Designing a minibinder for a ComF family protein

The target is a ComF family protein from an Actinomycetes bacterium, possibly a single domain of it.

Target sequence: MSTMLSMRVWSRLLRQVVDLVVPQACLSCDTPGVLVCADCDSAIRATPGRARVIPAFVGAPLHVQSGVMGSPELLRVITAFKDGGRSEASSYLGTLLGGTVSAPAHHLVVPVPQSPGAYRRRGWFPLRDIARAANLDITESLTLRARHVDQASLSADERWSNVAGSMWVPPRRSTIIAGKSVIVFDDVITTGATMVEAARALYAAGARYVSGVTVAAMARRWPTYIANSQPPHDDTGRRQD

Starting binder sequence: MKTEFQRKFDKWFPTLLKTYKEGKKKGLSDKEIKKALMKEIKKLDPEMPSPAAAYMAGYAFNYLEEKYFKK

Predicted complex (target, then binder):
């Protein structure tokens, strides 16, 4: 009897035991036995993403395409993925992106950088996992400068000023970027400030054209405090993060 | 090739530098200096959208911090 056959039997039995003791639950609604249940998946995909154009105050207008519009269901999945360490969510999130970006022969896909502090805390880079799941080759050429203001109470204007000048392309990577069409990749777009800063840094490195892609787009209006945006009888409102 | 952003930044740099230095002399916080920079940018171009003015203020502040307060 081969080790593979024994492993298959034990793997099936082990899954059953784990389900009884530590049940697998939907990343969004906690429905047992699934990663993302059919109802939450339908809610997440209900509103396809729209193109957004951010004005050309740092260069050419920045066109950003998102896979879906944001939803409470999707926000819970992204939070579990990035903050909860549920790295298996990357396969699901990759399916939301997969049709938005083809593998273009003459484009580079550059992820928004993760800070060194975030990497040490998490031990991994979430955007790399999403890209891998979407079969998307990425070029990690953007770097964050050392320290940002991390106050959660920043106003919309403060968020724009805080991100400004925070990214750069190291000189050793600028030859890869120079003359290229570049797609900036991030998980979520809100105001667009991060995407604008990424575009500025890439244009400074000689990119010919910069556009963006995200898994999700949040509402275009100024962020509102949405502690009570949950469905009726939710046991908690939107957490204040 | 200079972008519209870079042209305006270069043109307004003497005013932005003066505002930054005055804020440092007065002991203003980073946040207060950024607000003062944004106010000057809006004076120089009243039609500039607030996100763009806030962005240029932050860009100017970080540029000047790097040039004058290397860490």
């Amino acid at each position: 009897m081969s080790t593979m056959l024994s492993m298959r039997v034990w793997s099936r039995l082990l899954r059953q035991v784990v389900d009884l003791v530590v049940p697998q639950a939907c990343l969004s609604c906690d429905t047992p036995g699934v990663l993302v249940c059919a109802d939450c998946d339908s809610a997440i995909r209900a509103t396809p993403g729209r193109a957004r154009v951010i004005p050309a105050f740092v260069g050419a207008p920045l066109h950003v395409q998102s896979g879906v519009m944001g939803s409470p269901e999707l926000l819970r999945v992204i939070t579990a993925f990035k903050d909860g360490g549920r790295s298996e969510a990357s396969s699901y999130l990759g399916t939301l992106l997969g049709g938005t970006v083809s593998a273009p022969a003459h484009h580079l896909v550059v992820p928004v950088p993760q800070s060194p502090g975030a990497y040490r805390r998490r031990g991994w880079f979430p955007l790399r996992d999403i890209a891998r799941a979407a079969n998307l080759d990425i070029t990690e050429s953007l770097t964050l400068r050392a320290r940002h203001v991390d106050q959660a109470s920043l106003s919309a204007d403060e968020r724009w000023s805080n991100v400004a000048g925070s990214m750069w392309v190291p000189p050793r990577r600028s030859t890869i970027i120079a003359g290229k069409s570049v797609i900036v990749f991030d998980d979520v777009i809100t105001t667009g400030a991060t995407m604008v800063e990424a575009a500025r840094a890439l244009y400074a490195a000689g990119a010919r054209y910069v556009s963006g892609v995200t898994v999700a787009a949040m509402a275009r209006r100024w962020p509102t405090y949405i502690a009570n945006s949950q469905p009726p009888h939710d046991d908690t409102g939107r957490r204040q993060d | 090739m200079k972008t519209e952003f870079q042209r305006k930044f270069d043109k307004w740099f003497p005013t932005l530098l003066k505002t930054y230095k005055e804020g440092k002399k007065k002991g203003l916080s980073d946040k207060e200096i950024k607000k003062a920079l944004m106010k000057e940018i809006k004076k120089l171009d009243p039609e500039m959208p607030s996100p763009a003015a806030a962005y240029m203020a932050g860009y100017a502040f970080n540029y000047l911090e790097e040039k004058y307060f290397k860490k």

All structures and binding changes here are computed, not measured, and reflect how a predictive model rates each variant's interface.

Problem: K31, in the binder's second helix, forms a salt bridge with target E158. What does K31R do?

Solution: The substitution is predicted to be harmless, with no real gain. Arginine keeps the bridge and adds packing against E158, so either positive residue seems to serve. The starting design stays.

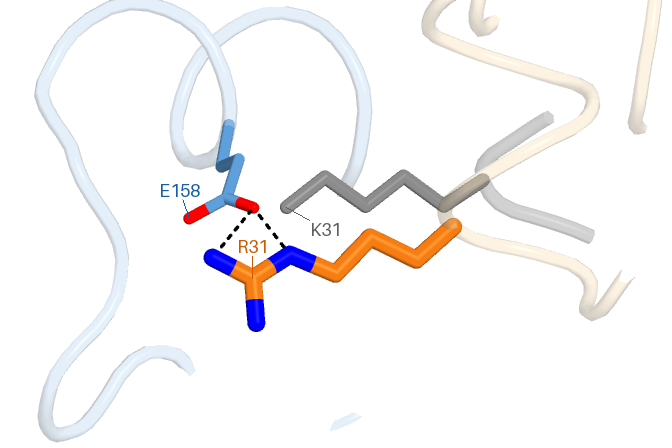
K31R near target E158, with the old side chain gray, the new one orange and target residues blue. Throughout, dashed lines are the polar contacts of just the one model drawn; the text follows the consensus of the predictions, so the two can differ.

Problem: In the binder's third helix, Y55 lies against target F57, V58, W160, A164, V196, E197 and R200 and hydrogen-bonds to E197. Binder G58 grazes target S161 and A164. How does Y55W/G58R fare?

Solution: Computed binding goes down sharply, and the design is dropped. The model cannot place it reliably. Both residues grow and tyrosine's hydroxyl is lost, so crowding or the missing bond could be responsible.

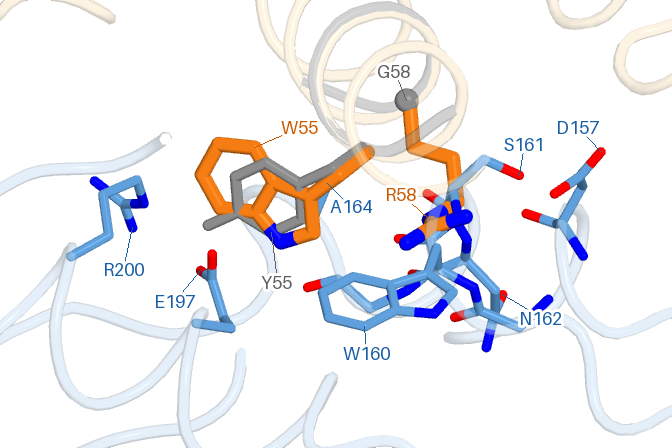
Y55W/G58R laid onto the earlier pose, near target W160, S161, A164 and E197.

Problem: S50, in the binder's third helix, just brushes target D157. What follows from S50K?

Solution: Computed binding holds steady, so serine stays. Lysine rests against D157 and forms a salt bridge with it, but that gain may be offset by the cost of restraining a flexible side chain and shedding its water.

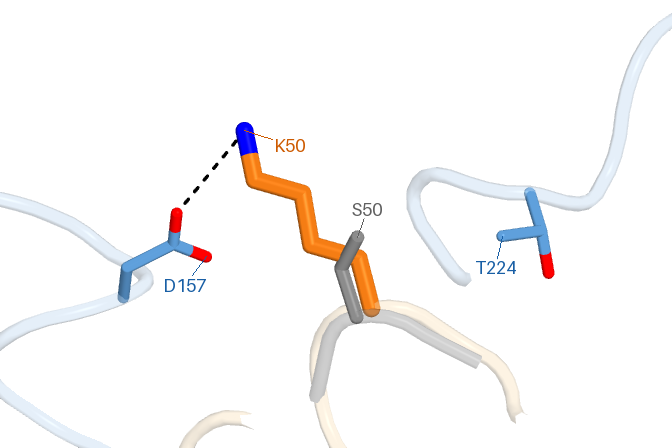
S50K with target D157 and T224.

Problem: Along the binder's third helix, P51 contacts target W160 and W222, and Y59 contacts target G165 and R200. What is the effect of P51Y/Y59D?

Solution: The pair is expected to hurt and is set aside. The binder shifts, with Y51 against target P55, F57 and W160, while D59 hardly reaches A164. Binder F5 loses target V58. Lost aromatic packing at 59 or added bulk at 51 could explain the decline.

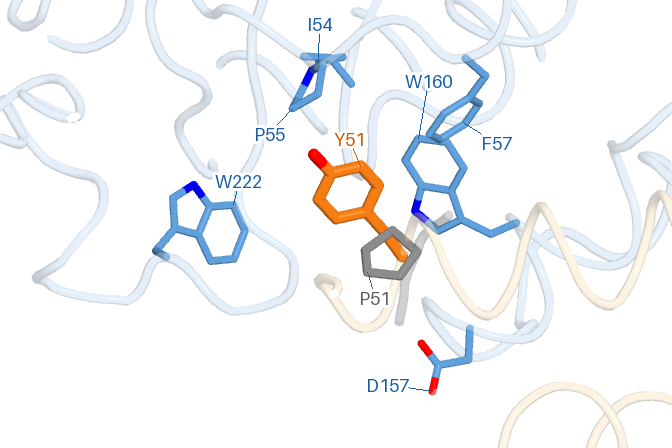
P51Y with target P55, F57, W160 and W222.

Problem: Binder K31 pairs with target E158, and N62, in the third helix, hydrogen-bonds to the backbone of target A164. What happens with K31R/N62V?

Solution: Computed binding goes up, making this the best design so far. R31 keeps the salt bridge, V62 only skims A164 and G165, and binder Y59 loses its packing on G165. Since K31R alone changed little, N62V is the likely cause, though the contacts do not explain why.

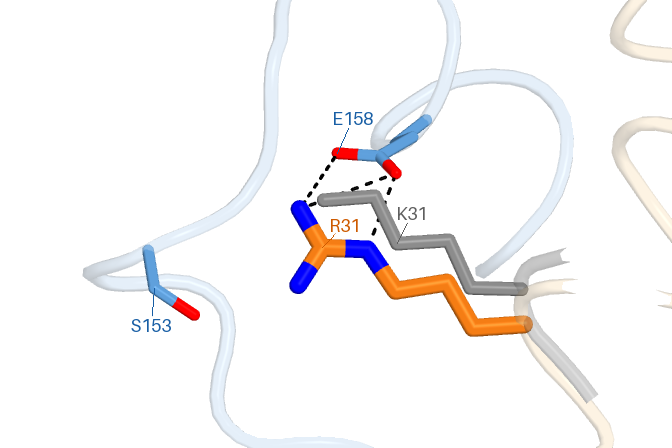
K31R with target S153 and E158.

Problem: T3, in a loop at the binder's start, lightly touches target G59. Does T3S change anything?

Solution: It is predicted to be harmless but no better, and threonine stays. Serine makes only glancing contact with target V58 and G59, suggesting that the lost methyl group does little here.

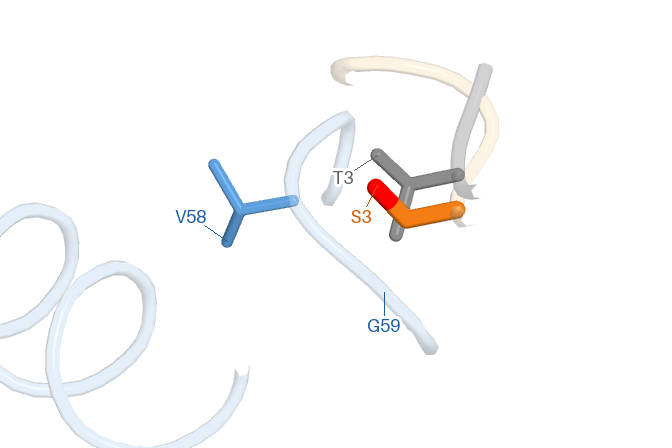
T3S with target V58 and G59.

Problem: Binder S50 sits at the edge of target D157. Binder Y55 contacts target V58, W160, V163, A164 and V196 and hydrogen-bonds to E197. How does S50N/Y55E compare?

Solution: This design is predicted to be very harmful and is discarded. No dependable bound arrangement emerges. Glutamate would put a negative charge among hydrophobic residues and beside E197, a plausible cause, although S50N is not tested separately.

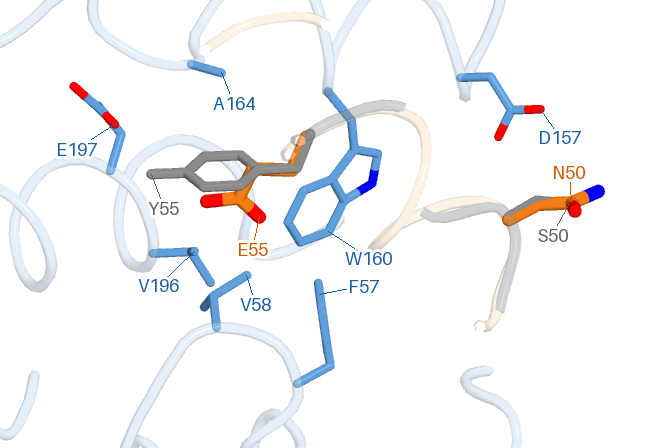
S50N/Y55E laid onto the earlier pose, near target D157, W160, V196 and E197.

Problem: A52, in the binder's third helix, rests against target F57, a loop residue. What does A52M do?

Solution: It is expected to help and joins the best design so far. Methionine keeps the F57 contact as the binder shifts. Binder T3 now packs against target V58, while R31 loses its packing with E158. A longer, flexible hydrophobic side chain probably fits the aromatic ring better.

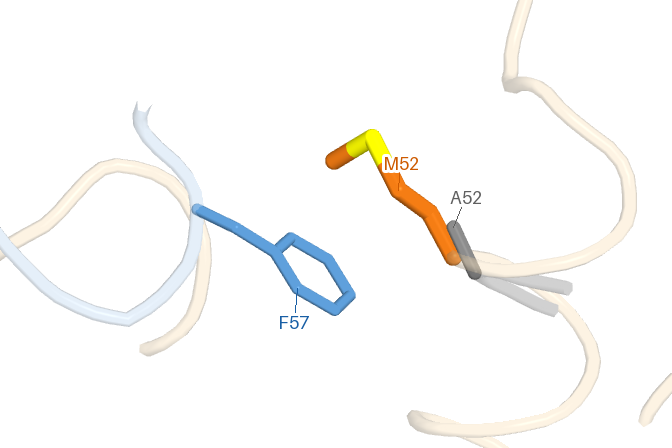
A52M with target F57.

Problem: M38, in the binder's second helix, contacts target D157, and binder G58 lies just within reach of target S161 and A164. What comes of M38Y/G58H?

Solution: Computed binding goes down steeply, so neither substitution is kept. The model finds no convincing placement. A ring in place of glycine may hold the binder away from the target's helix, but tyrosine at 38 could also interfere.

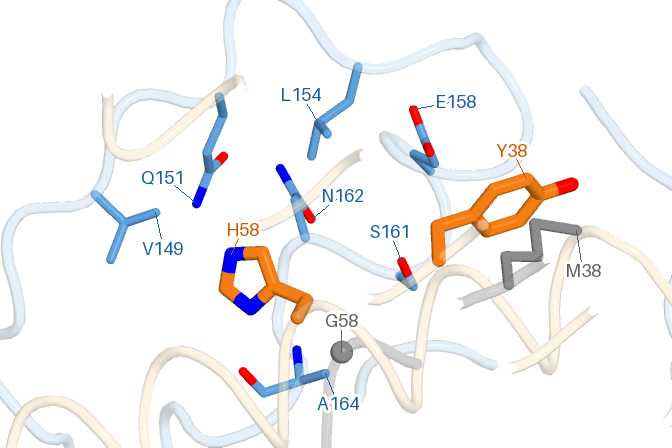
M38Y/G58H with target E158, S161, N162 and A164.

Problem: F5, in the binder's first helix, lies against target F57 and V58. K42, in the second, has no lasting target contact. How does F5L/K42R fare?

Solution: The design is predicted to be harmful and is not kept. L5 retains only F57, and R42 makes no lasting contact. The binder moves, gaining contacts from T3 and F9 to target F57 and from S50 to target D157, but its M52 loses F57 and its Y55 loses V58. Leucine may cover this hydrophobic loop less well, though the two substitutions are not separated.

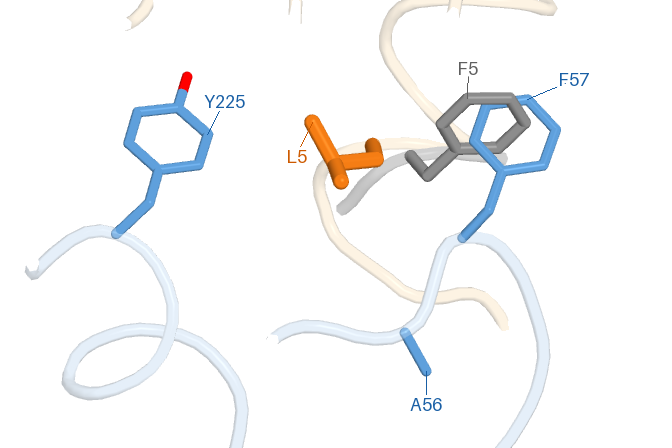
F5L with target A56, F57 and Y225, the old binder laid onto the new pose.

Problem: Binder Y55 is surrounded by target F57, V58, W160, V163, A164 and V196 and hydrogen-bonds to E197. What happens with Y55V?

Solution: It is expected to hurt badly, and tyrosine stays. Valine contacts only target A193. The binder settles differently, making new contacts elsewhere, but its T3 and F5 lose target V58 and its M52 loses target F57. Hydrophobicity alone seems insufficient here, as the site probably needs tyrosine's shape, its hydroxyl or both.

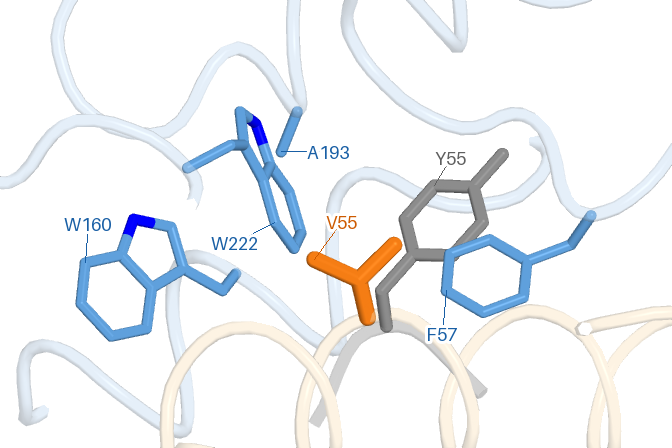
Y55V with target F57, W160, A193 and W222, the old binder laid onto the new pose.

Problem: Binder T3 now contacts target V58, while Y20, in the first helix, has no consistent contact with the target. What is the effect of T3S/Y20W?

Solution: The pair is predicted to be helpful and is carried forward. S3 keeps V58, W20 remains off the interface, and binder Y59 regains target G165. The earlier neutral T3S hints that W20 acts through the binder's own packing, but that comparison predates A52M, so the credit is uncertain.

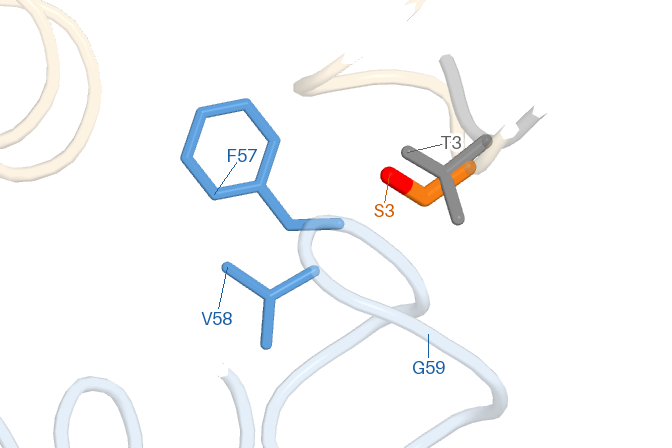
T3S with target F57, V58 and G59.

Problem: E4, in the binder's first helix, grazes target A56 and F57. K34, in the second, hydrogen-bonds to target N162. What does E4K/K34R do?

Solution: Computed binding is about unchanged, and the best design so far stands. K4 makes a backbone-to-backbone hydrogen bond with F57, which needs no particular side chain. R34 bonds to the side chain and backbone of target S161 instead of N162, but approaches the positive target R147. Gains and costs may cancel.

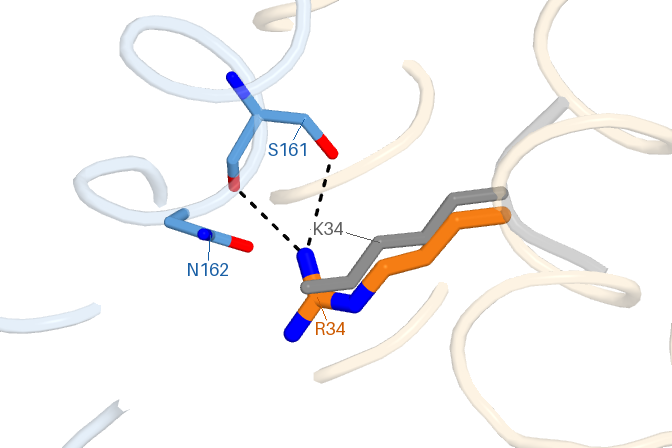
K34R with target S161 and N162.

Problem: Binder K34 bonds to target N162, and A54, in the third helix, touches target D157. How does K34R/A54L compare?

Solution: It is predicted to be harmless, without an advantage, and is left behind. R34 again bonds to S161, L54 keeps D157, and a shift brings binder E4 against target F57. Extra hydrophobic bulk probably has little to gain beside a charged aspartate.

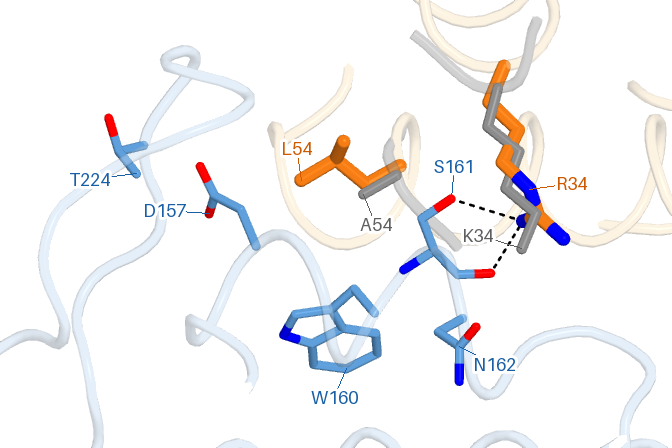
K34R/A54L with target D157, W160, S161 and N162.

Problem: Binder G58 makes only faint contact with target S161 and A164. What follows from G58N?

Solution: Computed binding goes down by a wide margin, so glycine stays. Asparagine presses against both residues and hydrogen-bonds to their backbones. However, binder R31 loses its salt bridge to E158, K34 its bond to N162 and Y55 its contact with V163. A side chain here probably obstructs a close fit, which would also agree with the arginine and histidine designs.

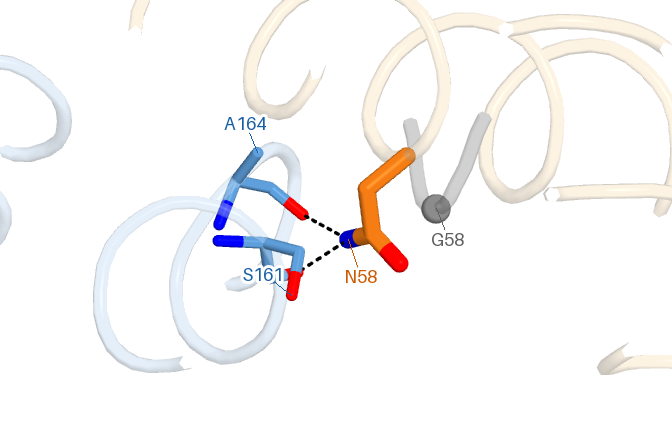
G58N with target S161 and A164.

Problem: Binder P51 nestles against target W160 and P223. What does P51K do?

Solution: It is expected to hurt and is not adopted. Lysine keeps W160, loses P223 and comes close to the positive target R220. Repulsion may contribute, and the earlier design with tyrosine here is also consistent with a preference for a compact, nonpolar residue.

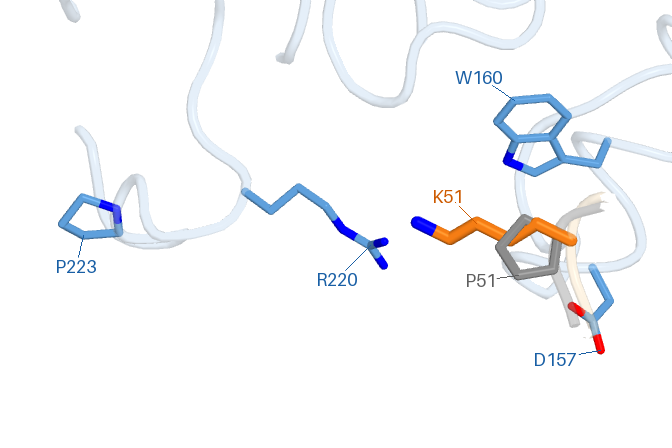
P51K with target W160, R220 and P223.

Problem: Binder M38 now only brushes target D157, while binder Y55 fills its hydrophobic site and bonds to target E197. How does M38L/Y55K fare?

Solution: The pair is predicted to be severely harmful and is dropped. The model gives no trustworthy complex. Lysine could in principle pair with E197, but it lacks the ring and brings charge into nonpolar surroundings. That fits the other replacements of Y55, though M38L may contribute.

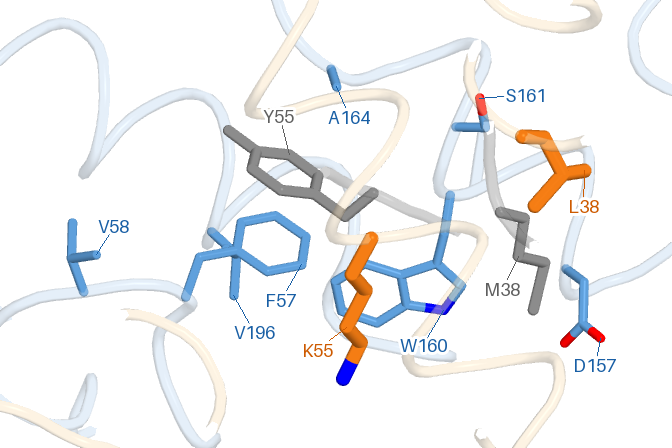
M38L/Y55K laid onto the earlier pose, near target F57, V58, D157, W160 and V196.

The best design overall carries T3S/Y20W/K31R/A52M/N62V. Its computed binding is far above that of the start, and its interface is modelled with confidence.

Final binder sequence: MKSEFQRKFDKWFPTLLKTWKEGKKKGLSDREIKKALMKEIKKLDPEMPSPMAAYMAGYAFVYLEEKYFKK

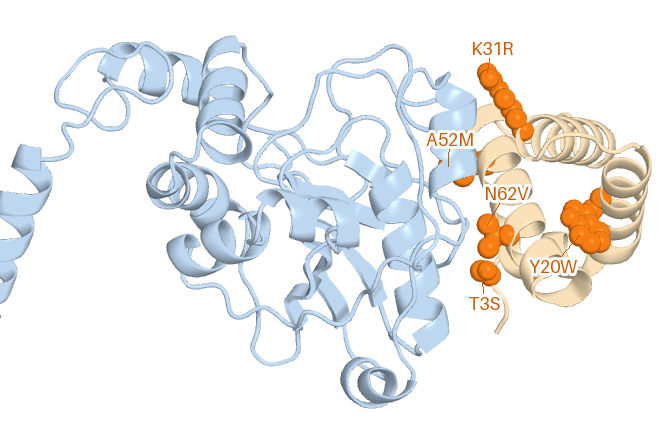
The final complex, with the target pale blue, the binder pale orange and side chains that differ from the start as orange spheres.

The predictions favor a binder built around tyrosine at 55, with its ring among target F57, V58, W160, V163, A164 and V196 and a hydrogen bond to E197. They also favor glycine at 58, facing target S161 and A164. Every design replacing either residue fares much worse.

Around this center, the predictions favor nonpolar packing. Binder F5, M52 and M56 cover target F57, P51 meets target W160 and P223, and Y59 lies against target G165 and R200. Valine at 62 and the S3/W20 pair accompany gains whose causes are unclear. Among the polar contacts, lysine or arginine at 31 suits target E158, binder K34 bonds to target N162, and binder E66 pairs with target R145.

The changes to avoid, by these predictions, are a side chain at 58, a smaller or charged residue at 55, lysine at 51, and probably loss of the rings at 5 and 59. An added salt bridge or hydrogen bond does not by itself raise computed binding, and it can cost more than it brings if it disturbs the central fit.